Biochemist: The target is the urease accessory protein UreE from an unclassified Synechococcus, possibly just one domain of it: MIPAAASLSPEPQPPVLTRRFFGGNPAALRLALSAEERQCLRGRRHSVCGRPLLLHLPRGEALQPGELLAPASGDELLVRVEAAPEPLLQVRAADPLALLQAAYHLGNRHVALEIQPGELRLLQDPVLAHLLEHRGLWLQAIVAPFLPESGAYGHADAHSNADAHSHADGHGHAHGHSHEHGHSHAAAHSHDG

The starting design is a 63-residue minibinder: MEYVYQDEKGNFRLTEEALRRLSPELRAEMRREMKDAGPSLSPEDKLEFFEWVIRELLAKAAQ

Predicted complex (target, then binder):
Amino acid sequence: MIPAAASLSPEPQPPVLTRRFFGGNPAALRLALSAEERQCLRGRRHSVCGRPLLLHLPRGEALQPGELLAPASGDELLVRVEAAPEPLLQVRAADPLALLQAAYHLGNRHVALEIQPGELRLLQDPVLAHLLEHRGLWLQAIVAPFLPESGAYGHADAHSNADAHSHADGHGHAHGHSHEHGHSHAAAHSHDG
Amino acid sequence: MEYVYQDEKGNFRLTEEALRRLSPELRAEMRREMKDAGPSLSPEDKLEFFEWVIRELLAKAAQ
């Protein structure tokens, strides 16, 4: 028998957001999402103030900070997407070549990277932090919005540095990364075909 | 949830009621939605969303 605890008191239906666009319109609600969460265009989320929202957006690019989400009709309930602060490693070097080399090697490990002039950022990871320090890079732990290069989460391995180390078989929760070449029954593969 | 549950392995499944009410075509569509849900959603948020999707599919089929 399916437990019905979540529906003991029927919730009012949350607003359903089906459109996305950029604009300067004032927003009634704010939706702060991590970089990984911005990849998900369909699902239930909660605004900053705790109000539930249902996202049912067309498949496409990750949500961008500053975007507005709206119901199918009317612009009276606009929701602004924000990048939630996340624990990151900020990586710098005296030599710009060292930073380029680090970006190359981290890319080979499928690490999601934010690339800025003079620095890289990635999600905090003690193994990667040790590796990068061993290469003579300067690291600082920060809490900040994470804006990785586009395509960082488009492959099944986009989460790979955390996944590679914590990669248990049967990782059914890794969105998109565990999909498609027959390893998992292609959790997300059926639409990419 | 009336139409969706999470099994002992953590997989999301359709209830017997959902299976009775959804055509095979709609069941396939719903299974695709459940696979497309990203890992950044909590199980509760996934269940609430999937339940809503099924209710929408059933409402459209009844029109």

What does the site look like?

Structural biologist: It centres on target strands carrying Arg42, Gly43, Arg44, Arg45 and His46, along with Val16, Leu54 and His56. Target loops add Gln13, Cys40 and Arg59, and a helix adds Glu36 and Glu37. The binder meets this surface with helix 2, helix 3 and the loop between them. Every structure and binding outcome here is a computed prediction, not a measurement.

Biochemist: What happens with glutamate in place of Asp36, in the binder's helix 2?

Structural biologist: That is predicted to be beneficial, and the mutant becomes the running best. Either acid forms a salt bridge with target Arg59, though the pose shifts. Glutamate's extra methylene may let the charges pair more comfortably.

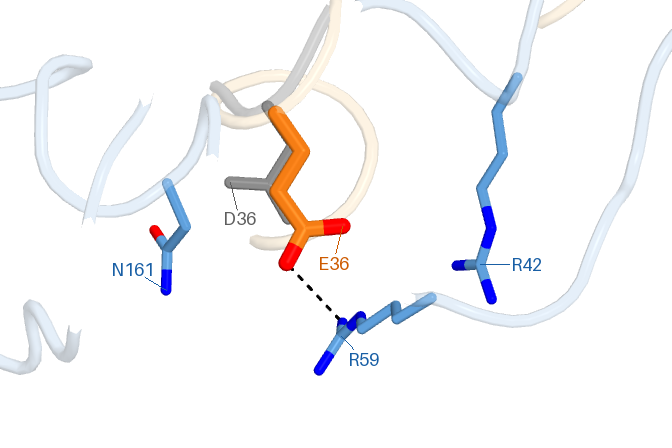
Glutamate in place of Asp36, with the old side chain gray, the new one orange, and target Arg42, Arg59 and Asn161 blue. The close-ups each come from a single predicted structure, whose polar contacts are dashed; a bond that most other predictions lack is treated as absent in the text.

Biochemist: Building on that, what about valine in place of Glu33, in the same helix?

Structural biologist: It is predicted to be strongly deleterious, so Glu33 stays. The glutamate pairs with target Arg42, whereas the mutant cannot be placed on the target with confidence. Losing the charge is a plausible cause, and valine also suits helices poorly.

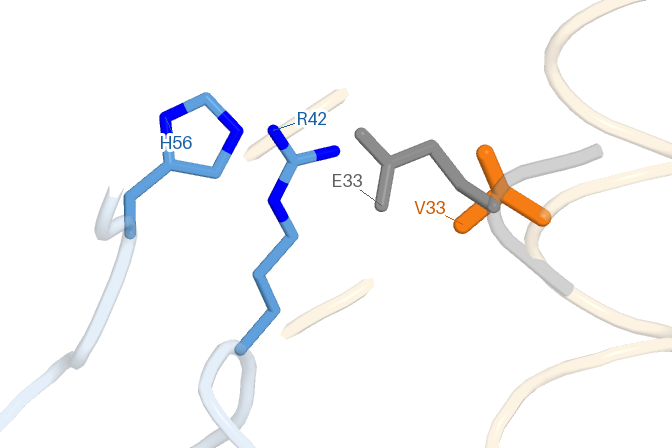
Valine in place of Glu33, near target Arg42 and His56.

Biochemist: And leucine in place of the binder's Glu36?

Structural biologist: The prediction is strongly deleterious, and glutamate is kept. Leucine cannot reproduce the salt bridge to target Arg59, which may be why no reliable pose emerges.

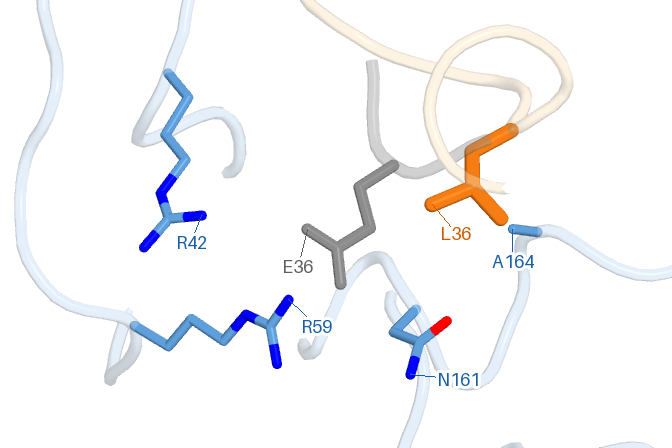
Leucine in place of binder Glu36, with target Arg42, Arg59, Asn161 and Ala164.

Biochemist: In the binder's loop, how does serine in place of Gly38 fare?

Structural biologist: On this running best, it is predicted to be highly deleterious and is set aside. The glycine only grazes target Cys40, and the mutant's placement is uncertain, so the contacts don't explain the result.

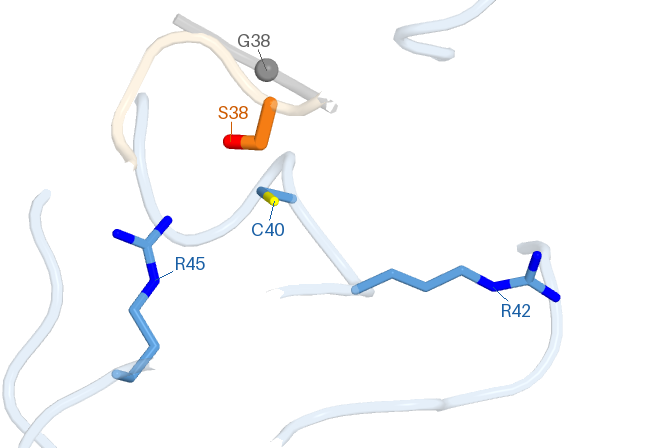
Serine in place of Gly38, beside target Cys40, Arg42 and Arg45.

Biochemist: What about phenylalanine in place of Glu48, in helix 3?

Structural biologist: A large deleterious effect is predicted, so Glu48 remains. It rests against target Arg44, while the mutant has no dependable pose. A bulky, uncharged ring may suit that positive neighbour less well than an acid does.

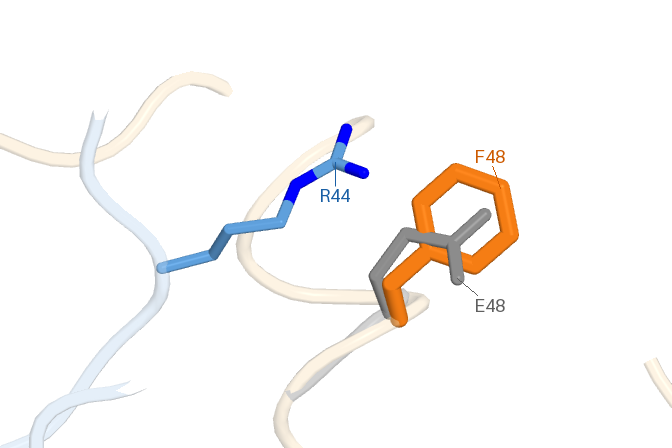
Phenylalanine in place of Glu48, next to target Arg44.

Biochemist: Back in helix 2, what does glutamate in place of Arg32 do?

Structural biologist: It is predicted to be severely deleterious and is dropped. Binder Arg32 lies close to the like charge of target Arg59, so reversing it looks attractive on paper. Yet no convincing complex results, and that contact cannot tell us why.

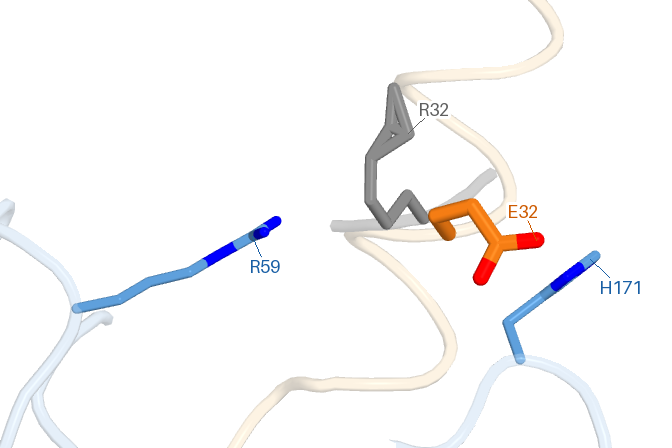
Glutamate in place of Arg32, with target Arg59 and His171.

Biochemist: And glutamate in place of Leu41, in the loop?

Structural biologist: This mutation is predicted to be beneficial and joins the running best. Leucine lies against target Cys40, Gly43 and Arg45. Glutamate still meets Gly43 and Arg45, but adds a salt bridge to Arg45 and a hydrogen bond to the backbone of target Arg44. An acid probably makes better use of this basic strand.

The pose also shifts: binder Glu29 pairs with target Arg59, binder Arg32 leans on that same arginine, and binder Pro39 meets target Glu36. Binder Ser40 gives up its hydrogen bonding to target Arg45.

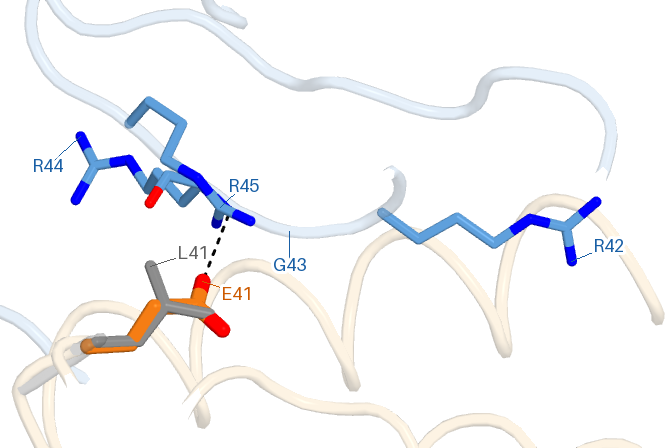
Glutamate in place of Leu41, alongside target Arg42, Gly43, Arg44 and Arg45.

Biochemist: How about tyrosine in place of Arg31, in helix 2?

Structural biologist: That is predicted to be neutral, leaving the running best unchanged. Arg31 touches Asp192 and Gly193 at the target's C terminus and hydrogen-bonds to their backbone. In a shifted pose, tyrosine finds no lasting partner, which suggests those contacts contribute little.

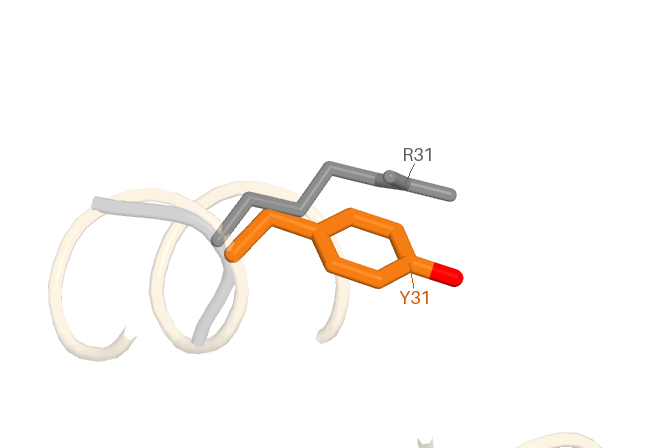
Tyrosine in place of Arg31, with no target residue near enough to be drawn.

Biochemist: What happens with alanine in place of Glu33?

Structural biologist: Alanine is predicted to be strongly deleterious and is not kept. In the running best, Glu33 forms salt bridges with target Arg42 and Arg59 and a hydrogen bond with target His56. The mutant has no trustworthy pose. Since helix-friendly alanine fares badly, as valine does, the missing carboxylate is the likelier shared cause.

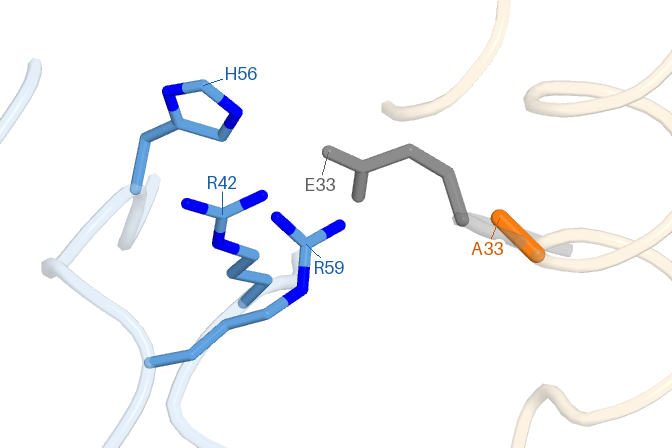
Alanine in place of Glu33, near target Arg42, His56 and Arg59.

Biochemist: With Glu41 present, what about leucine in place of the binder's Glu36?

Structural biologist: It is predicted to be deleterious, though by less than before, and glutamate stays. The binder shifts, and leucine rests on target Ser160. Target Arg59 loses its salt bridges to binder Glu36 and Glu29. Both leucine mutants point to a preference for an acid here.

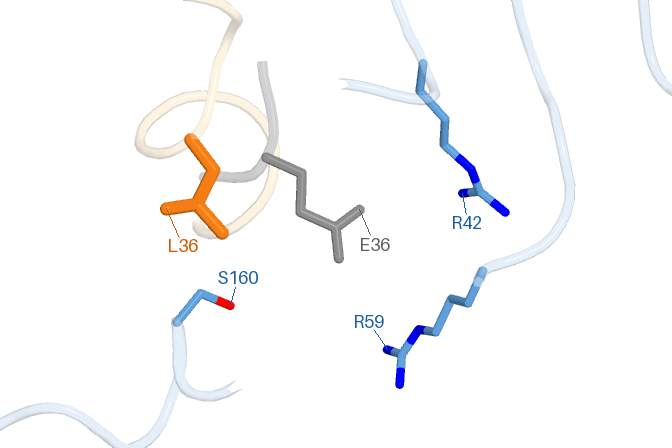
Leucine in place of binder Glu36, with target Arg42, Arg59 and Ser160.

Biochemist: And glutamine in place of Arg32?

Structural biologist: The predicted effect is neutral, so Arg32 is retained. Arginine presses against target Arg59, whereas glutamine only brushes it. The pose moves, and binder Glu29 loses its salt bridge to Arg59. Relief from repulsion may offset the lost contacts. Position 32 apparently needs no positive charge, although glutamate is poorly tolerated in the earlier background.

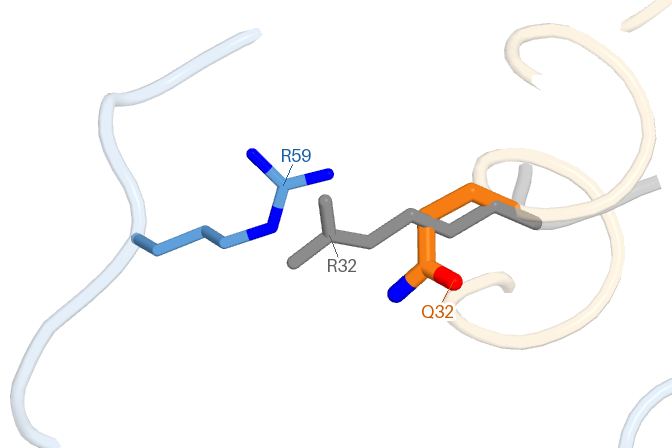
Glutamine in place of Arg32, beside target Arg59.

Biochemist: In helix 3, what does serine in place of Trp52 do?

Structural biologist: It is predicted to be highly deleterious, and tryptophan stays. The indole covers target Gln13, Val16, Leu54 and His56 and hydrogen-bonds to Gln13. With serine, the binder cannot be positioned reliably, presumably because so small a side chain leaves this partly hydrophobic patch bare.

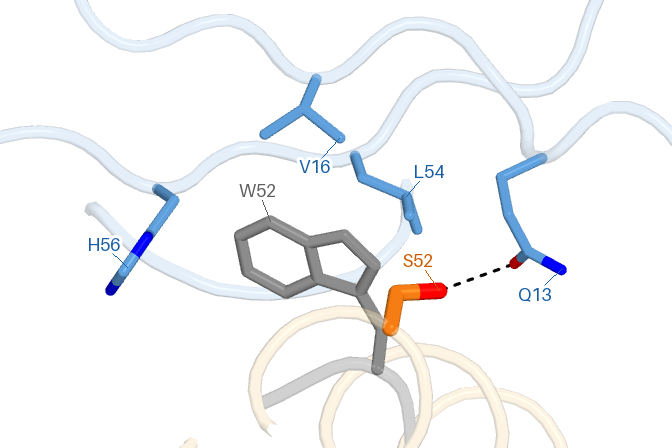
Serine in place of Trp52, facing target Gln13, Val16, Leu54 and His56.

Biochemist: How does serine in place of Gly38 fare on the present running best?

Structural biologist: Here it is predicted to be strongly beneficial, and it is carried forward. Where glycine hardly reaches target Cys40, serine sits against it and hydrogen-bonds to target Glu36. As the pose adjusts, binder Ser40 also bonds to that glutamate, while binder Glu48 loses a salt bridge to target Arg44.

The earlier serine mutant differs from this one only in having leucine at position 41. Perhaps binder Glu41 positions the loop so that the new hydroxyl can reach a partner.

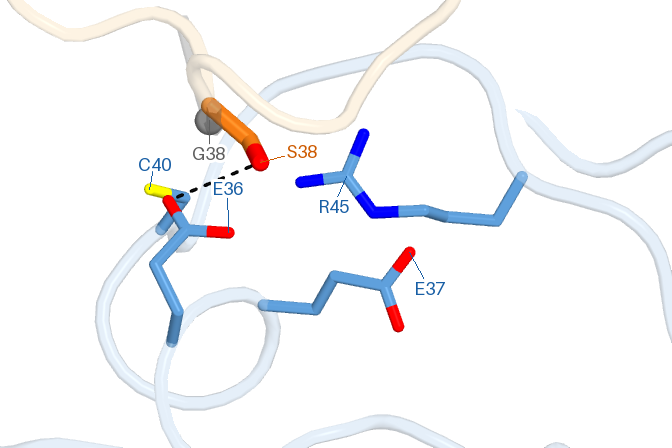
Serine in place of Gly38, with target Glu36, Glu37, Cys40 and Arg45.

Biochemist: What about threonine in place of Ser40, in the same loop?

Structural biologist: That mutation is predicted to be deleterious, so Ser40 remains. Serine hydrogen-bonds to target Glu36, but threonine merely skims target Glu36 and Glu37. The pose shifts, and binder Ser38 loses its hydrogen bond too. Threonine keeps the hydroxyl, so its added methyl may disturb the loop's fit.

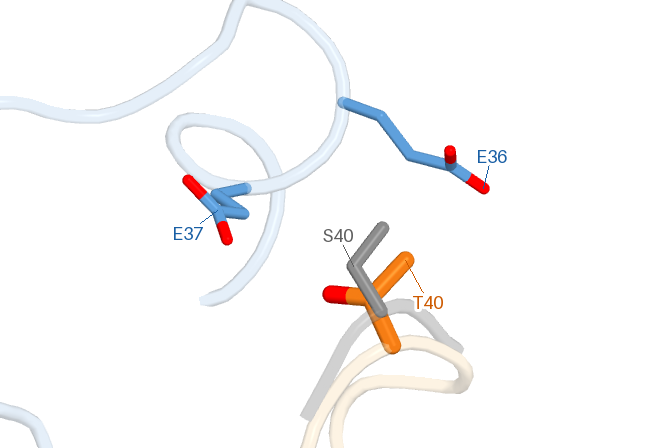
Threonine in place of Ser40, near target Glu36 and Glu37.

Biochemist: And asparagine in place of Asp45, in helix 3?

Structural biologist: A strongly deleterious effect is predicted, and aspartate is kept. Asp45 lies against target Arg44, forms a salt bridge with it and hydrogen-bonds to target His46. Asparagine still touches Arg44 and hydrogen-bonds to it, but lacks the charge pairing and the His46 bond.

Binder Glu48 regains its salt bridge to Arg44, yet binder Ser38 and Ser40 lose their bonds to target Glu36, and binder Phe49 leaves target His56. The charge at position 45 seems to support the wider interface.

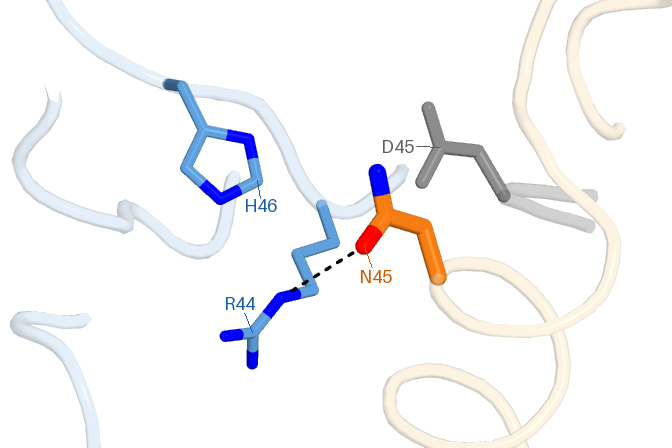
Asparagine in place of Asp45, beside target Arg44 and His46.

Biochemist: Which design ranks best overall?

Structural biologist: The one with glutamate in place of Asp36, serine in place of Gly38 and glutamate in place of Leu41. It is predicted to bind far better than the start, with a confidently modelled interface. Its sequence is: MEYVYQDEKGNFRLTEEALRRLSPELRAEMRREMKEASPSESPEDKLEFFEWVIRELLAKAAQ

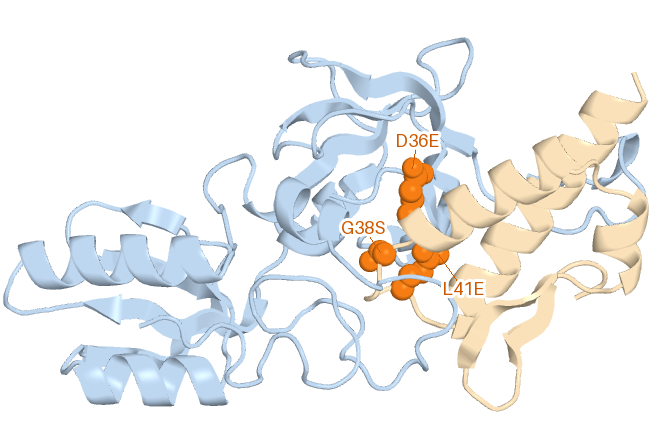
The whole final complex, with the target pale blue, the binder pale orange, and the side chains of binder Glu36, Ser38 and Glu41 as orange spheres.

Biochemist: So what does this target want from a binder?

Structural biologist: The predictions favor acids facing its arginines: binder Glu33 at target Arg42 and His56, binder Glu36 at target Arg59, binder Glu41 at target Arg45, and binder Asp45 and Glu48 at target Arg44. They also favor a large aromatic at binder position 52, over target Val16, Leu54 and His56. Binder Phe49 and Glu29 make contacts too, though no mutant tests them. In the loop, serines at 38 and 40 suit target Glu36, with Ser38 favored only alongside Glu41.

Binder positions 31 and 32 tolerate tyrosine and glutamine, respectively. The predictions argue against uncharged replacements for the tested acids, glutamate at 32, threonine at 40 and a small side chain at 52.